Interviewer: The binder covers a helix and a neighbouring strand on a matrixin family metalloprotease from Bacteroidota, possibly one domain of a larger protein.

The target sequence is: MLPIRNILRSIRLFGYILLAASFVCGCARNADHITTIALQPYGSFDRKTANEIAEVLTHTYKARCVILKKKSLPQEAFINVKTPRYRADELLRILHDDKPDSIDYILGLTDSDISTTKRDSEGNIKEPAEKYTDWGVFGLGYRPGVSCVVSSFRLKEPRNRFYDRIFKVCIHEIGHNLGLDHCDNEGCVMADAAESIKTVDRVSSHLCVACRSKIHL

The starting minibinder, 65 residues long, is: MKLHIYRYYDEETGRYYYRLYEDDGDEITWYPFYLQTPKPLSDREALEILRRMLEEEKRRRRRRR

The two are predicted to dock like this:
Amino acid sequence: MLPIRNILRSIRLFGYILLAASFVCGCARNADHITTIALQPYGSFDRKTANEIAEVLTHTYKARCVILKKKSLPQEAFINVKTPRYRADELLRILHDDKPDSIDYILGLTDSDISTTKRDSEGNIKEPAEKYTDWGVFGLGYRPGVSCVVSSFRLKEPRNRFYDRIFKVCIHEIGHNLGLDHCDNEGCVMADAAESIKTVDRVSSHLCVACRSKIHL
Amino acid sequence: MKLHIYRYYDEETGRYYYRLYEDDGDEITWYPFYLQTPKPLSDREALEILRRMLEEEKRRRRRRR
């Protein structure tokens, strides 16, 4: 499976600090705490895909990743204004409220479509409101915060780009949880890619040096 | 509970990488530690080292509780 290996090579080349089991890496980035990221698969989200995402995140963020037992999407998040969707904002709140204290960040994974309300810099719904009240997204995450969600629904086609896309979106949303803003470096995975799949395809799968420094990676 | 080794070779570094994940039937856990070696290890060799790393990681988590 070439896309996964290529992404993993890029991530591993990027993070060429030898990582030993014993935290003997005296880079002393941090306290003794090892970040734990939980993945919450919803519904029929593909188990192999969740496993590949876990591998990517453990490498990217030097984190422990736990794939939780799947559960149903919460019906209180469901809407069907134009098309069946789940409100990403509601999913974030539920994930936040349900997160165990033993877990630092939780990433919901769904193959159902998700949406948010797009707002301007003053917090008002962007105009025209009919378009932006229920706006489809690839993912959403609190910044900073403990929860994020990613949907494969809009990332699947063509199949040969799927893994590259979903890995980038997952890295991006966890980056927001950790406090990273959108990055001005156009090749950084934290560059603003929210508007289109073309932007997702254009960014790399790695954090730039500046972003890594901000989260002590 | 099953322990699995994920291994790969990186042509750019010329090194072999070994990572560990656990599958207990309900949850899968990936750990941030790994091995890199200039020559391949057998599954037994890699697992022995990774198990020691896992034990150390679990001891660290217990101390934090």

How do they meet?

Designer: The binder's third strand pairs with the target strand at Cys65 and Ile67, while its sheet faces the target helix carrying Asn51, Glu52, Glu55, Thr58 and His59. All structures and binding effects here come from computation, not measurement.

Interviewer: Taking the start as our reference, is the binder mutant with aspartate 10 to serine and threonine 29 to serine an upgrade?

Designer: No, it's a large predicted downgrade, with no reliable pose. Asp10, on the first strand, has no steady contact, while Thr29, on the third, rests against target Arg64 and Val66. Losing its methyl group may matter, but the mutations aren't separated.

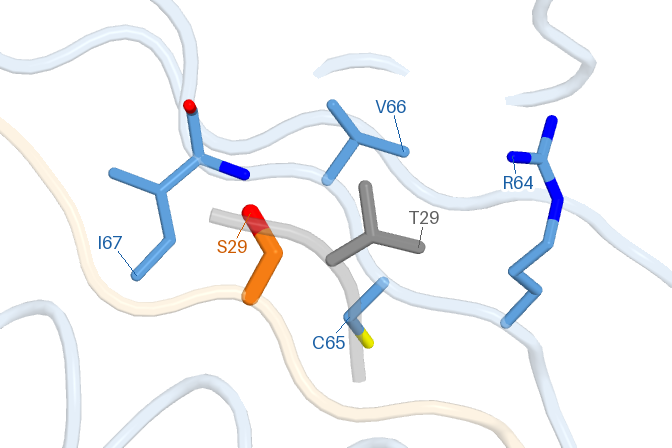
Threonine 29 to serine, overlaid on the reference pose near target Arg64 and Val66, with the old side chain gray, the new orange and target residues blue. Only one of the repeated predictions is pictured each time, with dashes for its possible hydrogen bonds; the description keeps to bonds found in a majority of the models.

Interviewer: Is phenylalanine 33 to isoleucine with glutamate 56 to aspartate favourable?

Designer: No, it's predicted to be very unfavourable, and the placement becomes uncertain. Neither loop residue Phe33 nor helix residue Glu56 steadily touches the target, so contacts don't explain it.

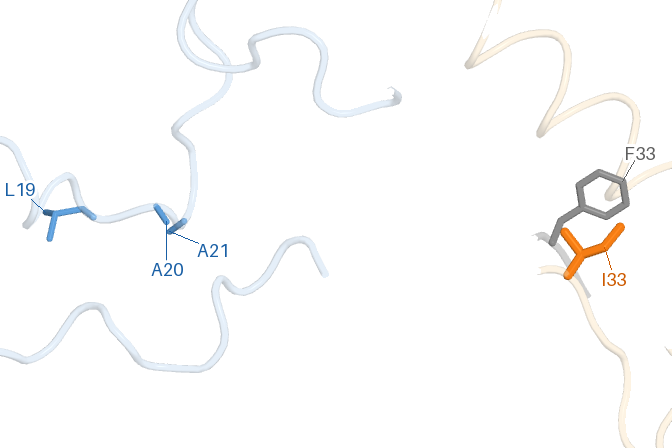
Phenylalanine 33 to isoleucine, with target Leu19, Ala20 and Ala21.

Interviewer: Sort threonine 29 to tryptophan with arginine 60 to tyrosine: stronger, weaker or no change?

Designer: A much weaker predicted binder, without a dependable pose. Tryptophan may be too bulky beside target Arg64 and Val66, though the helix mutation, at a position without steady contact, could contribute.

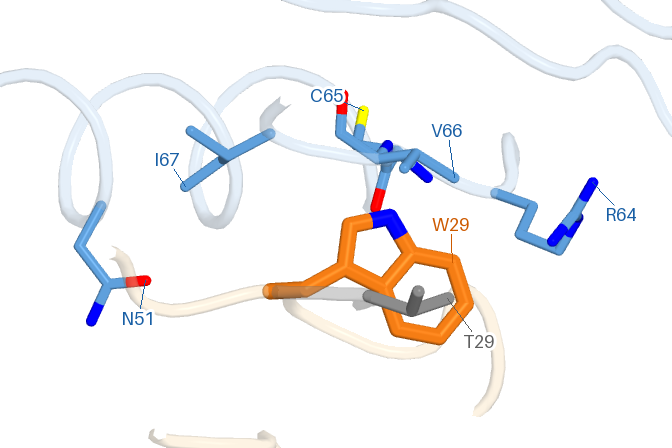
Threonine 29 to tryptophan, overlaid on the reference pose beside target Arg64 to Ile67.

Interviewer: Is arginine 7 to lysine with tryptophan 30 to tyrosine an upgrade?

Designer: Yes, a large predicted upgrade, and it becomes the reference. First-strand position 7 makes no steady contact either way. On the third strand, Tyr30 keeps tryptophan's hydrogen bond to target Asn51, backbone pairing with Cys65 and packing against Ala54 and Glu55, but leaves Thr58. The pose shifts: binder Tyr6 now hydrogen bonds to target Glu52, and binder Arg19 reaches Thr58. The smaller ring may let the sheet settle better, though neither mutation is tested alone.

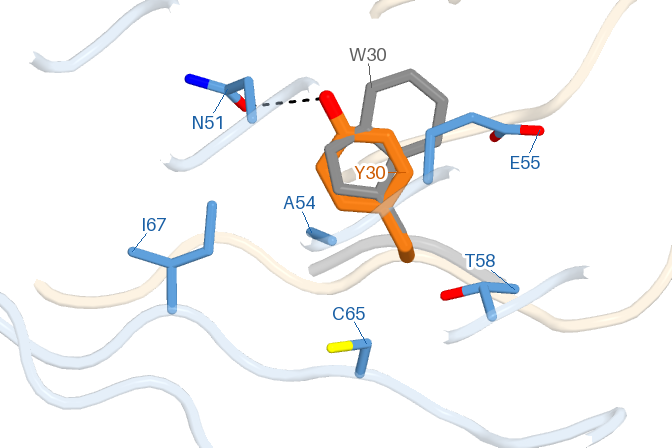
Tryptophan 30 to tyrosine, with target Asn51, Ala54, Glu55, Thr58 and Cys65.

Interviewer: Would tyrosine 17 to arginine be favourable?

Designer: No, strongly unfavourable in this prediction, which finds no convincing pose. Tyr17, on the second strand, has no steady target contact here, so no lost interaction accounts for it.

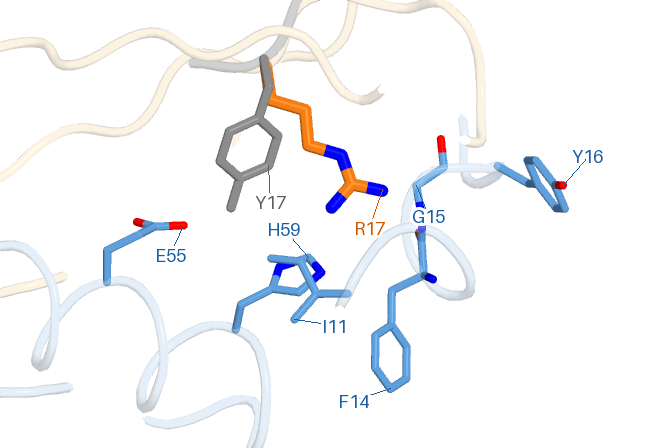
Tyrosine 17 to arginine, overlaid on the reference pose near target Glu55 and His59.

Interviewer: Where does tyrosine 6 to phenylalanine fall: stronger, weaker or unchanged?

Designer: Much weaker, as modelled, with the pose uncertain. First-strand Tyr6 lies against target Glu52 and Glu55, and phenylalanine lacks the hydroxyl that bonds to Glu52. That bond may matter in this particular design.

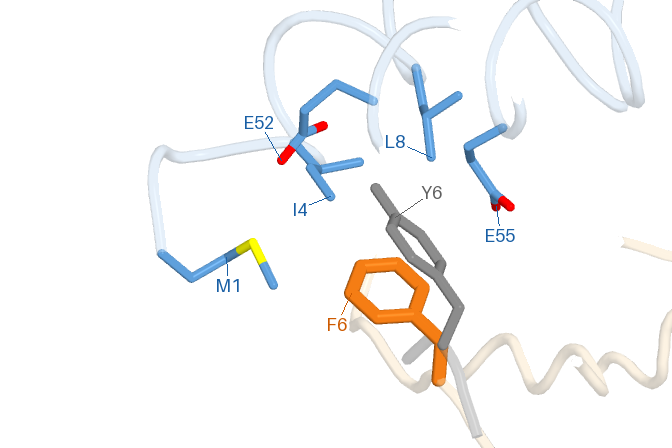
Tyrosine 6 to phenylalanine, with target Glu52 and Glu55.

Interviewer: Does tyrosine 8 to lysine upgrade the reference?

Designer: Yes, it's a predicted upgrade and is carried forward. Neither residue at this first-strand position steadily touches the target. Positive charge might suit the nearby acidic helix, but direct contacts offer no explanation.

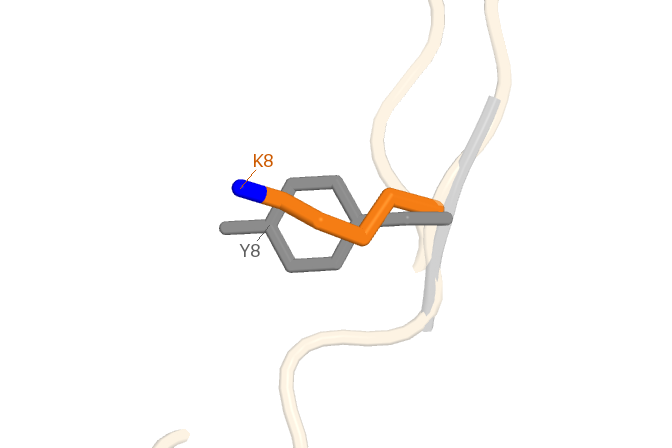
Tyrosine 8 to lysine, with the old binder overlaid on the new pose and no target residue close enough to draw.

Interviewer: With Lys8 in place, is tyrosine 17 to arginine favourable?

Designer: Yes, now it's predicted to be favourable, and it joins the reference. In this background, binder Tyr17 touches and hydrogen bonds to target Glu55 and His59. Arginine keeps the His59 interactions and forms a salt bridge with Glu55, while binder Glu12 gains a hydrogen bond to target His206. Charge pairing plausibly helps, but evidently only in a suitable background.

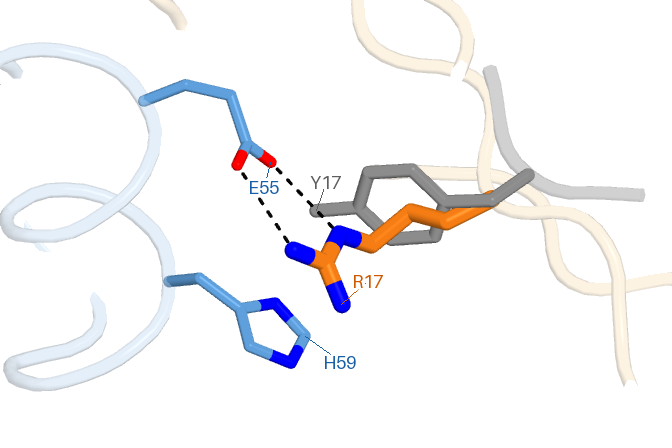
Tyrosine 17 to arginine, with target Glu55 and His59.

Interviewer: And how would you sort tyrosine 6 to phenylalanine on this reference?

Designer: Essentially no predicted change, so Tyr6 stays. Phenylalanine loses the hydrogen bond to target Glu52 but still packs against Glu52 and Glu55. The hydroxyl seems dispensable now, perhaps because binder Arg17 helps hold the helix.

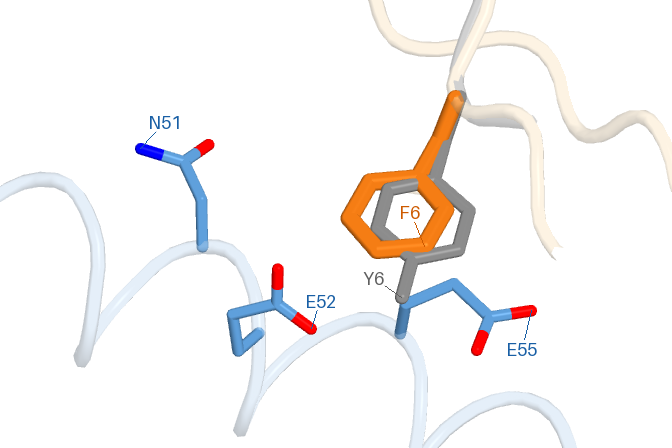
Tyrosine 6 to phenylalanine near target Asn51, Glu52 and Glu55, with the old binder overlaid on the new pose.

Interviewer: Is tyrosine 6 to valine with arginine 15 to lysine an upgrade?

Designer: No, a predicted downgrade. Valine loses target Glu52 and only grazes Glu55, while second-strand position 15 has no steady contact either way. Binder Lys8 gains salt bridges to both glutamates, apparently without compensating. Since phenylalanine is tolerated here, I suspect the missing ring.

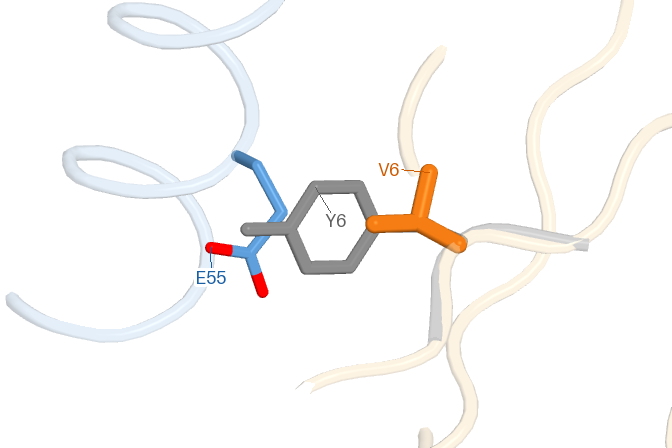
Tyrosine 6 to valine near target Glu55, with the old binder overlaid on the new pose.

Interviewer: Is arginine 61 to glutamate favourable?

Designer: It's computed to be neutral, so it isn't kept. Arg61, on the binder's helix, sits near the like charge of target Arg64. Glutamate makes a salt bridge there and the pose shifts, yet that apparent repair brings no net gain.

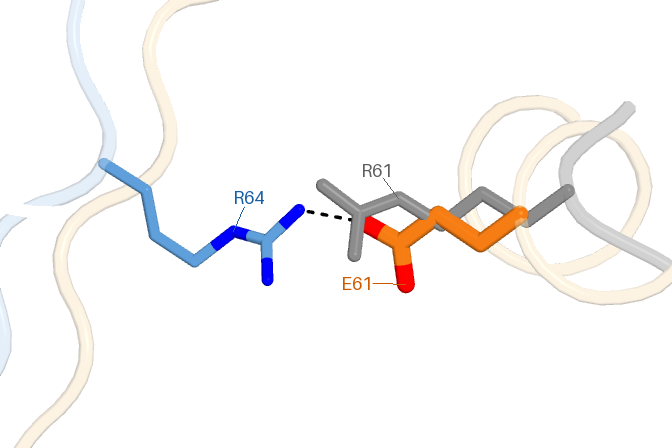
Arginine 61 to glutamate near target Arg64, with the old binder overlaid on the new pose.

Interviewer: Stronger, weaker or unchanged for arginine 17 to phenylalanine with proline 32 to glutamate?

Designer: Far weaker in the prediction, with no trustworthy pose. Phenylalanine cannot reproduce arginine's polar bonds to target Glu55 and His59. Glutamate replaces a rigid loop proline nestled against target Lys62, Ala63 and Arg64. Either could be responsible.

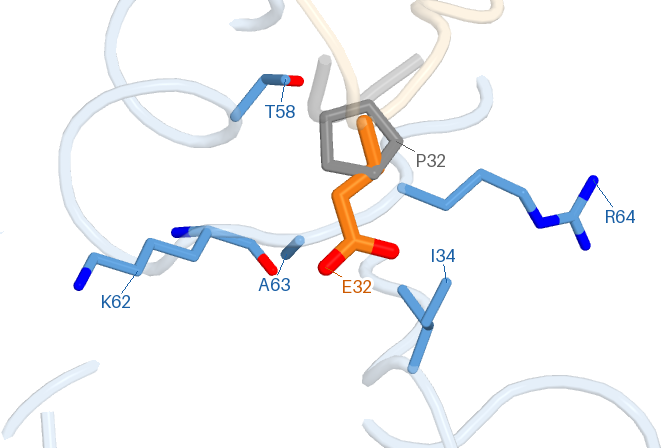
Proline 32 to glutamate, overlaid on the reference pose near target Lys62, Ala63 and Arg64.

Interviewer: Is tyrosine 31 to phenylalanine an upgrade?

Designer: No, a predicted sideways move. This third-strand ring only brushes target Thr58, Ala63 and Arg64. With phenylalanine the pose shifts, the ring leaves Arg64, and binder Pro32 leaves target Lys62, all at little apparent cost.

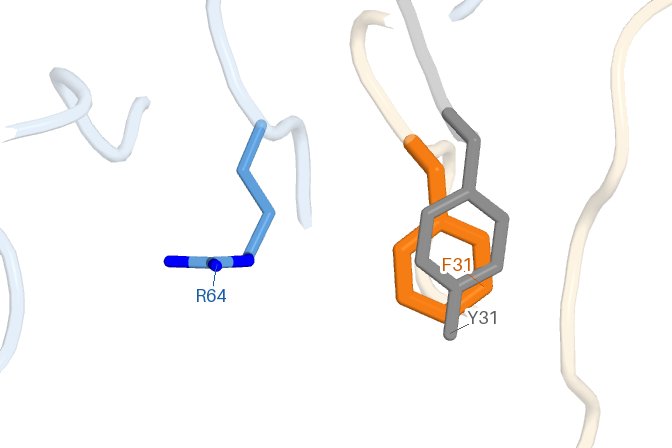
Tyrosine 31 to phenylalanine, with target Arg64.

Interviewer: Would the binder's arginine 64 to leucine be favourable?

Designer: Neither favourable nor harmful, as modelled. This helix residue trades packing and a salt bridge with target Asp32 for a glancing touch, suggesting that the bridge contributes little.

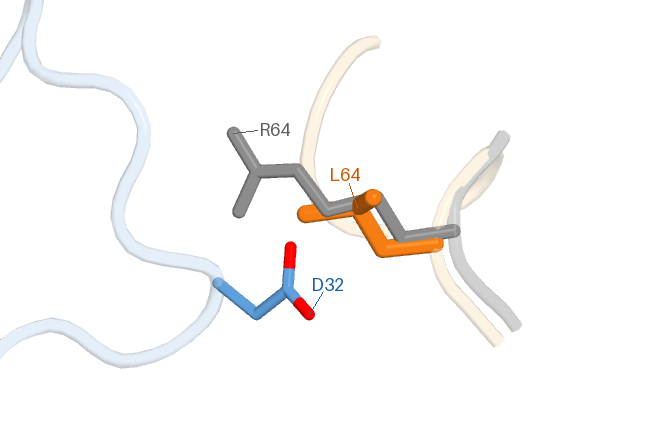
Arginine 64 to leucine near target Asp32, with the old binder overlaid on the new pose.

Interviewer: Which bin takes arginine 17 to valine with tyrosine 30 to phenylalanine?

Designer: Predicted weaker, by a wide margin. Valine loses target Glu55 and His59. Phe30 preserves the packing and backbone pairing but drops the hydrogen bond to target Asn51. Binder Lys8 picks up a salt bridge to Glu55 without rescuing the mutant, and I can't divide the blame.

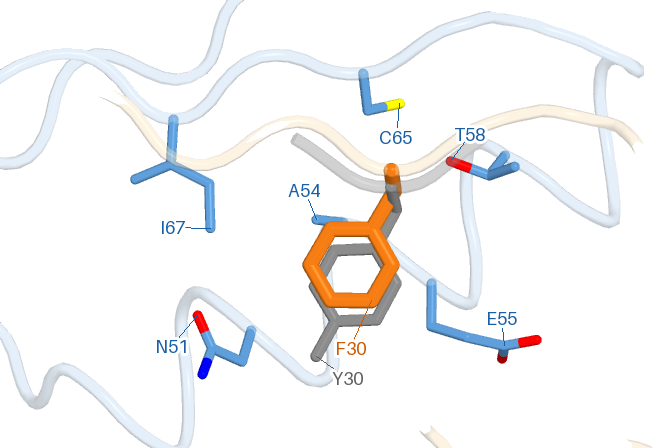
Tyrosine 30 to phenylalanine near target Asn51, Ala54, Glu55 and Thr58, with the old binder overlaid on the new pose.

Interviewer: Is glutamate 12 to serine with glutamate 57 to aspartate an upgrade?

Designer: No, the prediction is sideways. The binder's loop loses its hydrogen bond to target His206, its helix loses a faint touch on target Ile34, and the pose shifts. Both contacts look expendable.

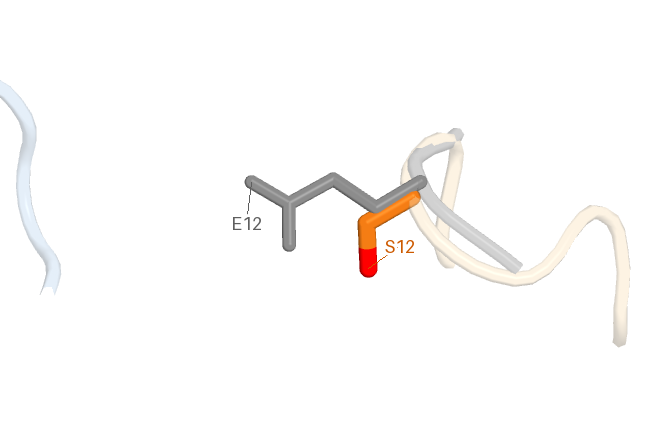
Glutamate 12 to serine, with the old binder overlaid on the new pose and no target residue close enough to draw.

Interviewer: Is arginine 19 to glutamine favourable?

Designer: No, it's predicted to be highly unfavourable. Second-strand Arg19 lies across target Glu55, Thr58 and His59, forming a salt bridge with Glu55 and a hydrogen bond with His59. Glutamine still touches Glu55 and hydrogen bonds to Thr58, but loses the bridge and His59. The pose shifts, and binder Tyr30 leaves Thr58. Arginine's reach and charge probably both matter.

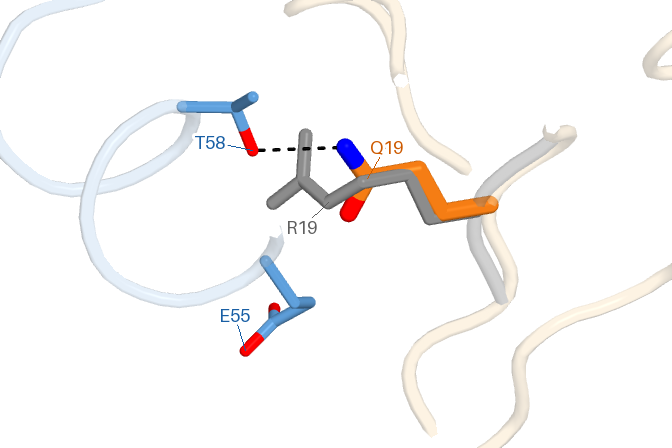
Arginine 19 to glutamine near target Glu55 and Thr58, with the old binder overlaid on the new pose.

Interviewer: How do you sort glutamate 12 to aspartate with arginine 19 to leucine?

Designer: A much weaker predicted binder. Asp12 loses target His206, a loss tolerated earlier, so suspicion falls on Leu19. It packs against target Glu55 and Thr58 but lacks the salt bridge and the His59 bond, despite binder Lys8 now pairing with Glu55.

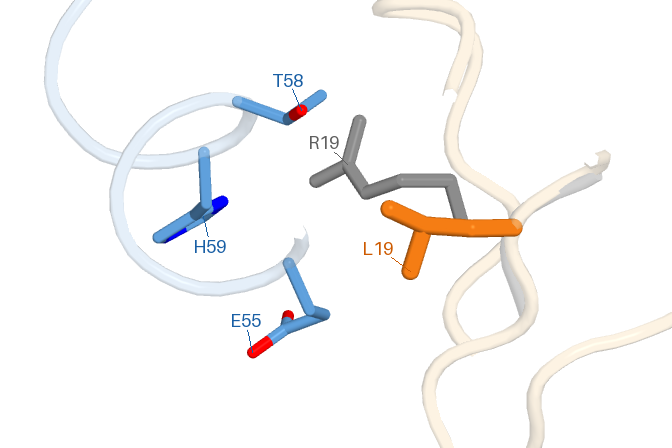
Arginine 19 to leucine, with target Glu55, Thr58 and His59.

Interviewer: Which design is best overall?

Designer: The reference carrying Lys7, Lys8, Arg17 and Tyr30. It is predicted to bind far better than the start, with a confidently modelled interface.

Its sequence is: MKLHIYKKYDEETGRYRYRLYEDDGDEITYYPFYLQTPKPLSDREALEILRRMLEEEKRRRRRRR

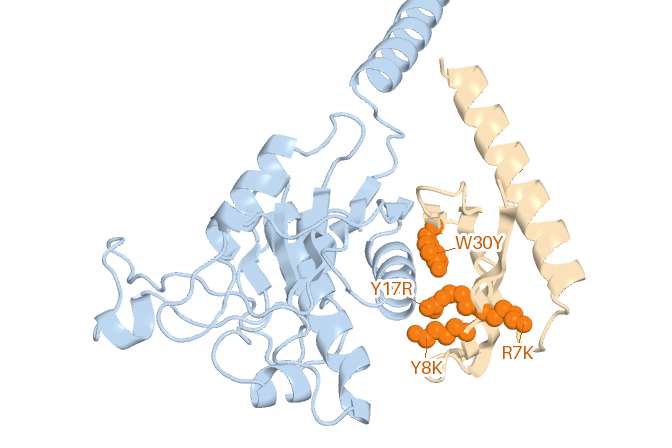
The final complex, with the target pale blue, the binder pale orange and side chains differing from the start as orange spheres.

Interviewer: What does this target want from a binder?

Designer: The predictions favour backbone pairing from binder Ile28 and Tyr30 to target Ile67 and Cys65, with Tyr30 also packing on the helix and hydrogen bonding to Asn51. They favour long, positive side chains facing target Glu55 and His59: arginine at binder position 19 and, alongside Lys8, at 17. Position 6 appears to want an aromatic ring against target Glu52 and Glu55, with tyrosine the safer choice across backgrounds. Binder Thr29 and Pro32 are prudent to keep, though neither is changed alone. Outlying bonds to target Asp32, Arg64 and His206 seem to add little. Above all, the predictions argue against shorter, uncharged replacements for the arginines that hold the target helix.